# Fitting an antibody to a charged helical surface

Charged side chains are well solvated, and a binder that covers them must replace the water they lose with suitably placed partners. This was the problem posed by a helical site on a bacterial HEPN domain-containing protein, where acidic and basic residues lay close together among a few small and medium-sized hydrophobic ones.

Target sequence: MKDETPAWLSYADENLDVAELSLANNHLNACLHNAQQAVEKYLKALIIEYDLPFRKTHAIYVLWQELTEHGIQSGLTEEDCDLFDAVYMPSRYPLFSVLPDAMPDRETCEKCVRIARRVGDSAKSALKDKADEVGNNL

Starting antibody Fv: VH: QVQLQQPGAELVKPGASVKVSCKASGYTFTSAYAYWVKQRPGQGLEWIGRIDPEDGYINYNQKFKGKATLTVDKSSSTAYMQLSSLTSEDSAVYYCAIEGIYTLRHIAYWGQGTSVTVSS VL: DIVMTQSQKFMSTSVGDRVSVTCKASQNINNYLAWYQQKPGQSPKALIYSASNRASGVPDRFTGSGSGTDFTLTISNVQSEDLAEYFCQQDYTGEVTFGAGTKLELK

In silico complex, binder last:
């Protein structure tokens, strides 16, 4: 595993833990922010470990597309990417709450946390398989 | 309170299939992962898989791919595990269980278990 | 697969003792470790999650500690109802694995 990959995983894990704690305490905007950040960092860990083009982006879809084009499983569907890229926007625009469907409800946050967990699971599994491959070739 | 109701026992023949039910109550069914765990007599616990009841996404233990099939029925709040091509190695207690919706990766509640006996 | 090793299959103790059940992971799992108690004829019961957090209704005499690869469940002031089997479990990579268990017996 490359030197910087454990750091990306560690930061992603922290974001996921905070998302779970935020959900438990009904801080839905914070939950969504941290779930999105966890997903972004898990995907970037994969991008770095597989030597893919590293992009300065927060767009989950862009990162997902890069991985998918190279056959790397992320645990995301295209619909999941759209969810993360769209639904957390209300926290950047508080007055957008005039449109109630722009605010996350608890069920949406629960789904985002579950998806972020399986992205983390998928990333860690893929990185383990890659490390085993390298070790076997030595 | 959270309850996961499973049948107590199933007696089946080698080569057949069995579908074990797990009826959930006392929480919102779609908000927590459902887990299935195998325990052979005198042996430890072996994870079979988990299913997200919201969208049906499944994470299987690779050893059980092709052996176990996990499904849910949201309308009845029931999780199912089907075991196919049964052999004596499949004789065990099978637990359904749930993880907390926002907790840190532990199986919070367990069913009573279903004893599956495969005998000729 | 992440292998979870509980090196002691059996431990003998007396009521009032302090015992420590150990669990070692084959790789770093951060704090993604849980402990379960199973009494004969019963389903497992959650004791500890995230290495050190007690599950609801678990007495204060149960404490979890450790991170990374080395984890410990400590039972202080052992009671007769604590005679059970204890399993550790990890869920760091999405493939869940359990330790083989440690059976606590009355001496």
């Amino acid at each position: 595993m490359k030197d910087e990959t454990p750091a990306w995983l560690s930061y992603a894990d922290e974001n996921l833990d905070v998302a779970e704690l935020s959900l438990a305490n009904n801080h839905l905007n914070a939950c969504l922010h941290n779930a999105q950040q966890a997903v972004e960092k898990y995907l970037k860990a994969l991008i770095i470990e597989y030597d893919l083009p590293f992009r300065k982006t927060h767009a989950i879809y862009v990162l997902w597309q890069e991985l998918t084009e190279h056959g790397i499983q992320s645990g995301l569907t295209e619909e999941d990417c759209d969810l993360f890229d769209a639904v957390y926007m209300p926290s950047r625009y508080p007055l957008f709450s005039v449109l109630p469907d722009a605010m996350p409800d608890r069920e949406t946050c629960e789904k985002c946390v579950r998806i972020a967990r399986r992205v983390g699971d998928s990333a860690k599994s893929a990185l383990k398989d890659k490390a085993d491959e390298v070790g076997n070739n030595l | 309170q959270v309850q996961l109701q499973q049948p107590g026992a199933e007696l089946v023949k080698p080569g057949a299939s069995v579908k074990v039910s797990c009826k959930a109550s006392g929480y919102t069914f779609t908000s927590a992962y459902a887990y299935w765990v195998k325990q052979r007599p005198g042996q430890g616990l072996e994870w079979i898989g988990r299913i997200d009841p919201e969208d049906g996404y499944i994470n299987y233990n690779q050893k059980f791919k092709g052996k176990a099939t996990l499904t849910v029925d949201k309308s009845s709040s029931t999780a199912y595990m089907q075991l196919s091509s049964l052999t004596s190695e499949d004789s065990a207690v099978y637990y359904c269980a749930i993880e907390g919706i926002y907790t840190l990766r532990h199986i919070a509640y367990w069913g009573q278990g279903t004893s599956v006996t495969v005998s000729s | 697969d992440i292998v979870m090793t509980q090196s002691q299959k059996f431990m003998s103790t007396s009521v009032g003792d302090r015992v420590s059940v150990t669990c070692k992971a084959s790789q770093n799992i951060n704090n993604y470790l849980a402990w379960y108690q199973q009494k004969p004829g019963q389903s497992p019961k959650a004791l500890i999650y995230s290495a050190s957090n007690r599950a609801s209704g678990v007495p204060d005499r149960f404490t979890g500690s450790g991170s990374g690869t080395d984890f410990t469940l400590t039972i202080s002031n052992v009671q007769s109802e604590d005679l059970a089997e204890y399993f550790c479990q990890q869920d760091y990579t999405g493939e869940v694995t359990f330790g083989a268990g440690t059976k606590l017996e009355l001496k």

All structures and binding effects described here were computed, and however reasonable they seem, none was measured. Antibody residues carry H: for the heavy chain or L: for the light chain, target residues have no prefix, and numbering is sequential along each chain. Each mutant was compared with the parent, the best design up to that point.

(1) H:Tyr57→Ser replaced a CDR-H2 ring that lay against Arg118. The mutant ranked far worse and was discarded. No reliable bound structure emerged, but serine was probably too small to cover the arginine as the flat ring had.

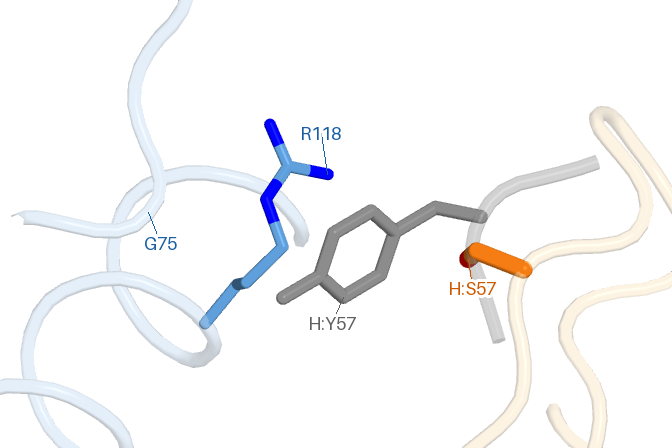
H:Tyr57→Ser beside Gly75 and Arg118, with the old side chain gray, the new one orange and target residues blue. The close-ups each come from a single predicted structure, whose polar contacts are dashed; the text counts only contacts that most of the models share.

(2) L:Tyr32→Thr altered a CDR-L1 residue that rested on Asp13 and hydrogen-bonded to Asp17. Predicted affinity was much lower, and the complex could not be modelled with confidence. Threonine retained a hydroxyl group, but presumably held it too near the backbone to reach Asp17.

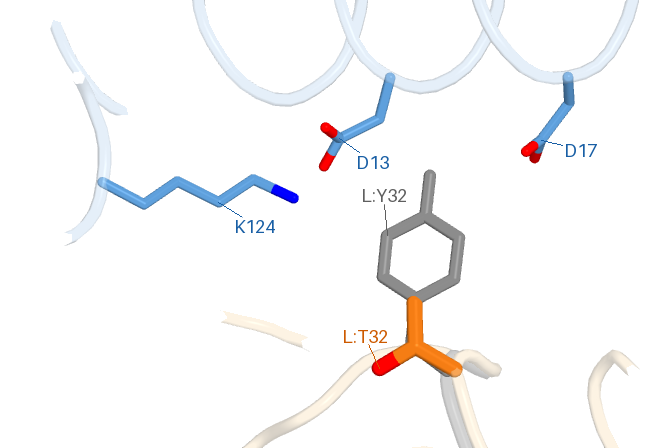
L:Tyr32→Thr with Asp13, Asp17 and Lys124.

(3) H:Arg105→Tyr removed a CDR-H3 arginine that lay along Arg117 and formed a salt bridge with Asp121, close to the like charges of Arg117 and Lys124. The calculation strongly disfavored the change and left the binding mode uncertain. Any relief of repulsion was apparently outweighed by exchanging a flexible, charged chain for a rigid ring.

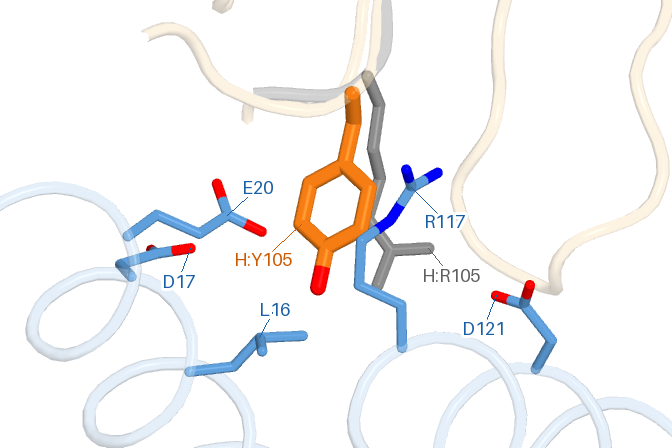
H:Arg105→Tyr, superimposed on the parent complex, with Glu20, Arg117 and Asp121.

(4) L:Tyr32→His put a different ring at the position that contacted Asp13 and Asp17. This mutant was a far poorer predicted binder, with no dependable placement on the target. Taken with the threonine result, it suggested that neither a hydroxyl nor a polar ring sufficed without the reach of tyrosine.

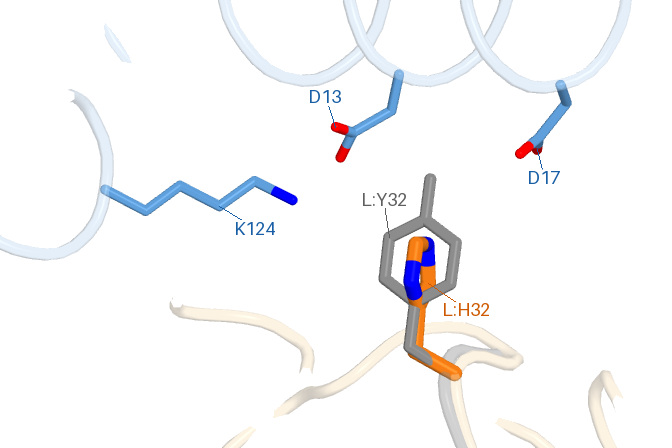
L:Tyr32→His with Asp13, Asp17 and Lys124.

(5) H:Tyr35→Trp and L:Gly94→Asp changed residues in CDR-H1 and CDR-L3 that only grazed Arg117 and Asp121, respectively. Together they were predicted to weaken binding greatly, and no new contacts could be assigned. The indole may have been too bulky, or the new carboxylate may have repelled Asp121; the two effects could not be separated.

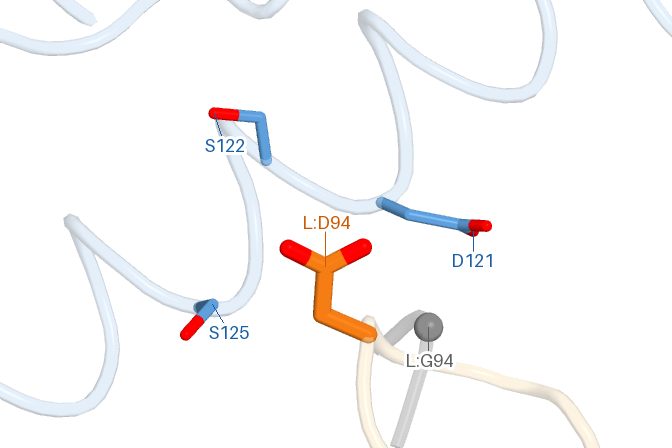
L:Gly94→Asp with Asp121, Ser122 and Ser125.

(6) H:Ser31→Arg was combined with H:Arg50→Phe. The CDR-H1 serine had lightly touched Glu110 and Arg114, while the CDR-H2 arginine had paired with Asp121 near the positive charge of Arg117. The mutant ranked worse, so the starting design remained the parent. Loss of the salt bridge was a plausible cause, but with two mutations and no trustworthy structure, neither could be blamed alone.

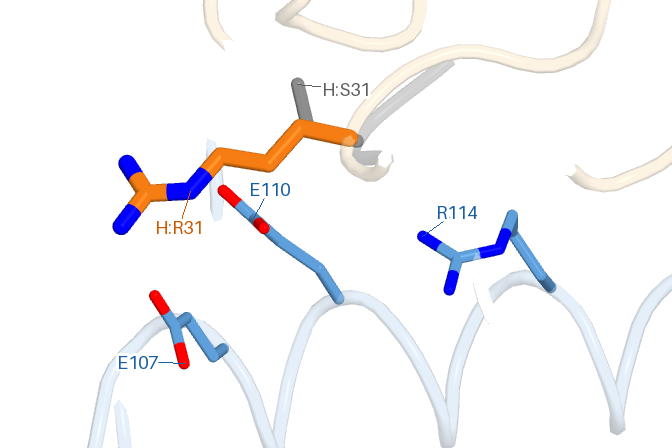
H:Ser31→Arg, superimposed on the parent complex, with Glu107, Glu110 and Arg114.

(7) H:Tyr57→Leu exchanged the ring against Arg118 for a branched aliphatic group. Predicted affinity was far lower, and the bound arrangement was unresolved. Hydrophobicity alone seemed insufficient, perhaps because leucine lacks the aromatic face that attracts a guanidinium group.

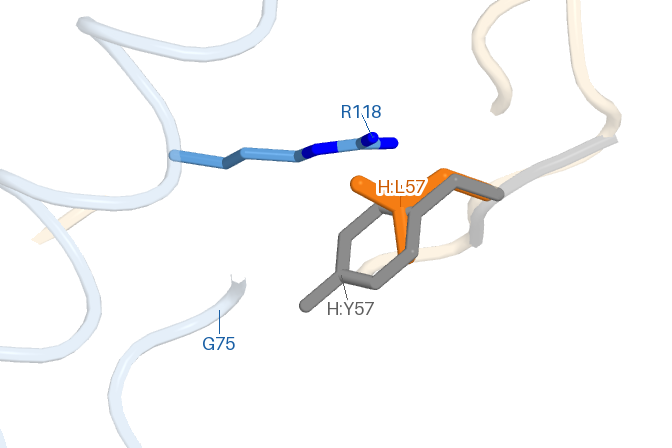
H:Tyr57→Leu, superimposed on the parent complex, with Gly75 and Arg118.

(8) H:Glu54→Tyr and H:Thr103→Tyr replaced residues in marginal contact with the target, the first (CDR-H2) with Arg114 and the second (CDR-H3) with Glu20. The double mutant ranked far better and became the parent. H:Tyr54 lay against Lys111, and H:Tyr103 covered Glu20, Leu21 and Ala24. Elsewhere, H:Ser31 gained a hydrogen bond to Glu110 and H:Asp52 a salt bridge with Arg118. Closer packing probably helped, although the share due to each tyrosine was unknown.

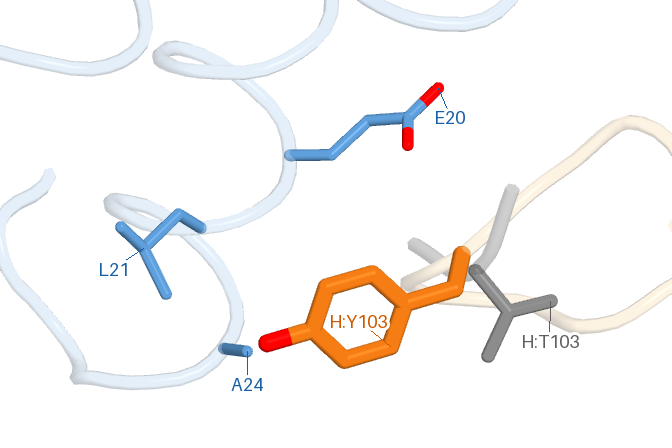
H:Thr103→Tyr with Glu20, Leu21 and Ala24.

(9) H:Gly100→Arg added a long side chain at a CDR-H3 position with no persistent target contact. The calculation favored it, and it was carried forward. The arginine made no lasting contact either, but H:Ile101 now met Arg114, and H:Tyr54 moved from Lys111 to Arg114 while hydrogen-bonding to Glu107. Arg114 in turn lost its contacts with H:Tyr33 and the backbone of H:Ser31. The benefit appeared indirect, possibly because replacing glycine restricted the shape of the loop.

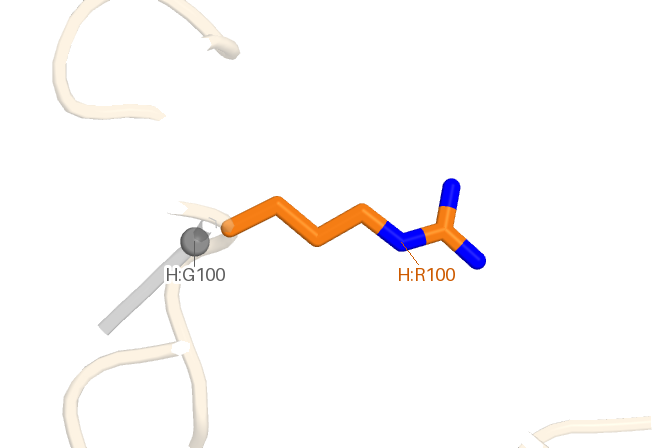
H:Gly100→Arg, with no target residue near enough to be drawn.

(10) H:Ile101→His put a polar ring in place of the CDR-H3 side chain resting against Glu110 and Arg114. The result was a poorer predicted binder, which was not kept. Histidine found no stable partner on the target. Although H:Tyr102 gained contacts with Glu110 and Val113, hydrogen bonds from H:Thr30, H:Ser31 and H:Tyr35 disappeared. Isoleucine probably suited the methylene groups of the two charged target residues better.

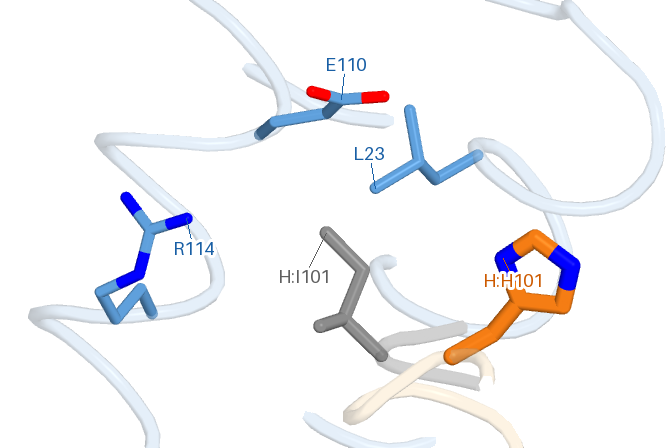
H:Ile101→His with Leu23, Glu110 and Arg114.

(11) H:Tyr57→Trp enlarged the aromatic group against Arg118. The mutation was predicted to weaken binding sharply and was dropped. Tryptophan still lay on Arg118, and the loss of the hydrogen bond between H:Ser31 and Glu110 hardly explained so large an effect. With serine and leucine also disfavored, the position seemed to require the particular size and shape of tyrosine.

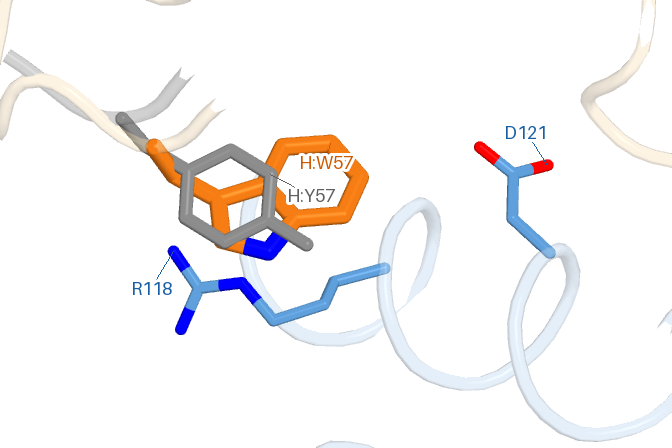
H:Tyr57→Trp with Arg118 and Asp121.

(12) H:Arg105→Trp and L:Tyr92→Val were made together. The arginine had contacted Arg117 and paired with Asp121, and the CDR-L3 tyrosine had held Lys124 through packing and a backbone hydrogen bond. The mutant ranked far worse and yielded no credible complex. This agreed with the earlier result for a ring at H:105, though reduced packing on Lys124 could also have been responsible.

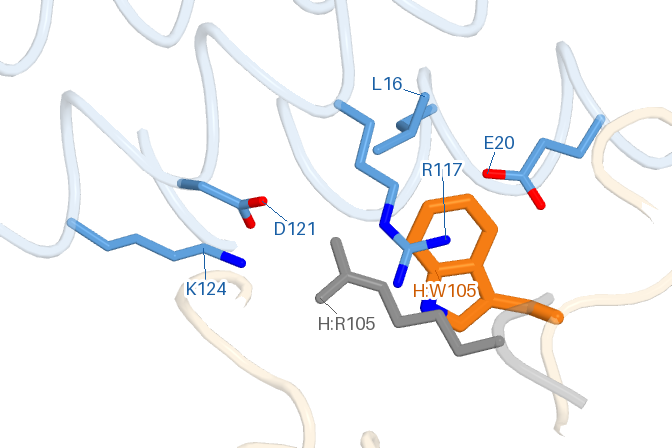
H:Arg105→Trp, superimposed on the parent complex, with Glu20, Arg117, Asp121 and Lys124.

(13) H:Tyr103→Ser removed a ring that, in the current parent, merely brushed Glu20. Predicted affinity was higher, and this mutant became the parent. H:Ser103 made a backbone hydrogen bond to Glu20, and L:Tyr32 gained packing against Asp17. A small residue may have let the loop settle against the helix. The hydrogen bond from H:Tyr54 to Glu107 was lost, as was the salt bridge from H:Arg105 to Asp121, suggesting that this bridge was not the whole value of that arginine.

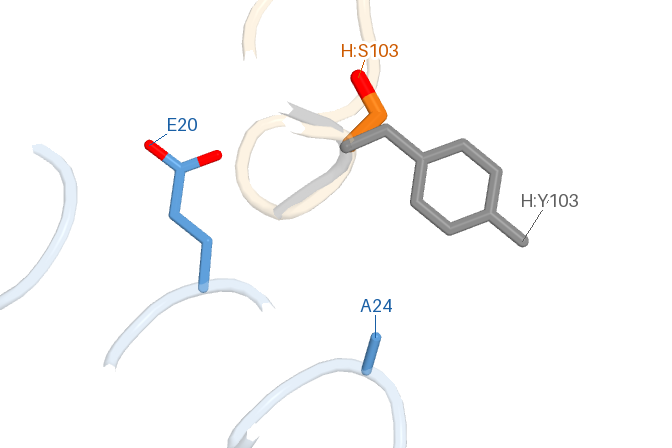
H:Tyr103→Ser with Glu20 and Ala24.

(14) H:Tyr54→Arg placed a positive charge where the ring had leaned on Arg114. The ranking was essentially unchanged, and the parent was retained. The arginine kept the contact with Arg114 and formed a salt bridge with Glu107, an attraction perhaps cancelled by repulsion between the two arginines.

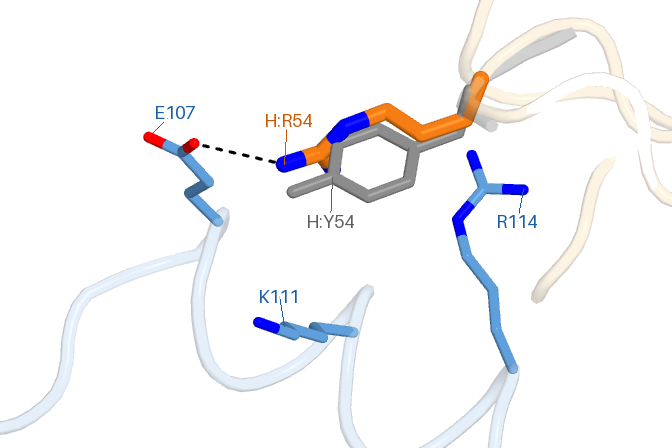
H:Tyr54→Arg with Glu107, Lys111 and Arg114.

(15) H:Ser31→Lys lengthened the residue that hydrogen-bonded to Glu110. Predicted affinity stayed about the same, and serine was kept. Lysine lay along Glu110 and formed a salt bridge with it, but the cost of desolvating and ordering a long side chain probably offset the gain.

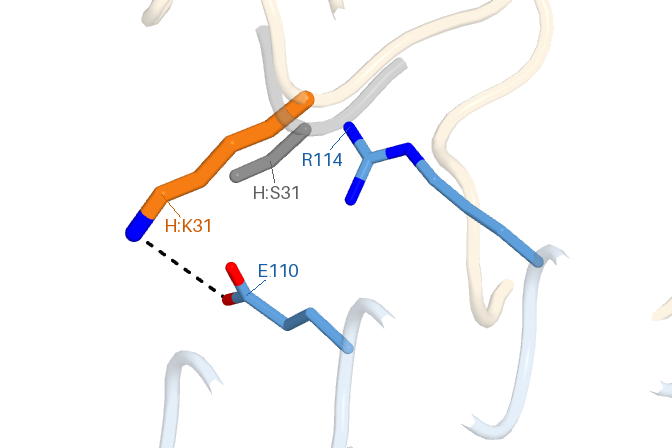
H:Ser31→Lys with Glu110 and Arg114.

The best design was mutant 13, a far better predicted binder than the starting antibody, with a confidently modelled interface. Its net mutations were H:Glu54→Tyr, H:Gly100→Arg and H:Thr103→Ser.

Final antibody Fv: VH: QVQLQQPGAELVKPGASVKVSCKASGYTFTSAYAYWVKQRPGQGLEWIGRIDPYDGYINYNQKFKGKATLTVDKSSSTAYMQLSSLTSEDSAVYYCAIERIYSLRHIAYWGQGTSVTVSS VL: DIVMTQSQKFMSTSVGDRVSVTCKASQNINNYLAWYQQKPGQSPKALIYSASNRASGVPDRFTGSGSGTDFTLTISNVQSEDLAEYFCQQDYTGEVTFGAGTKLELK

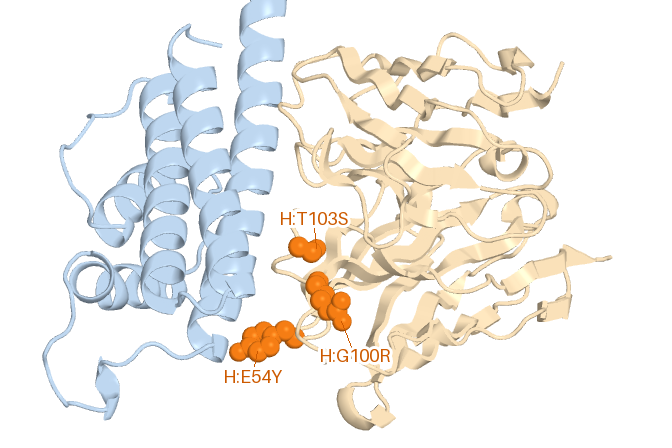
The final complex, with the target pale blue, the antibody pale orange and the side chains that differ from the start as orange spheres.

On this target, the predictions favored a binder that combined charge pairing with close packing against the charged side chains. In the final model, H:Asp52 and H:Asp55 together engaged Arg114 and Arg118, H:Glu99 and L:Asp91 paired with Arg117, and H:Arg50 paired with Asp121, although none was mutated alone. Single mutations supported tyrosine at H:57 against Arg118, tyrosine at L:32 across Asp13 and Asp17, arginine at H:105 beside Arg117, and isoleucine at H:101 against Glu110. The calculation also preferred serine to tyrosine at H:103, where the loop met Glu20, and arginine to glycine at H:100, apparently for an indirect reason. Either tyrosine or arginine served at H:54.

The predictions argued against replacing H:Tyr57 or L:Tyr32, even with the other rings tried, and against an aromatic residue at H:105 or histidine at H:101. Extra salt bridges to Glu107 and Glu110 brought no clear predicted gain, so preserving side-chain fit appeared more useful than adding charge.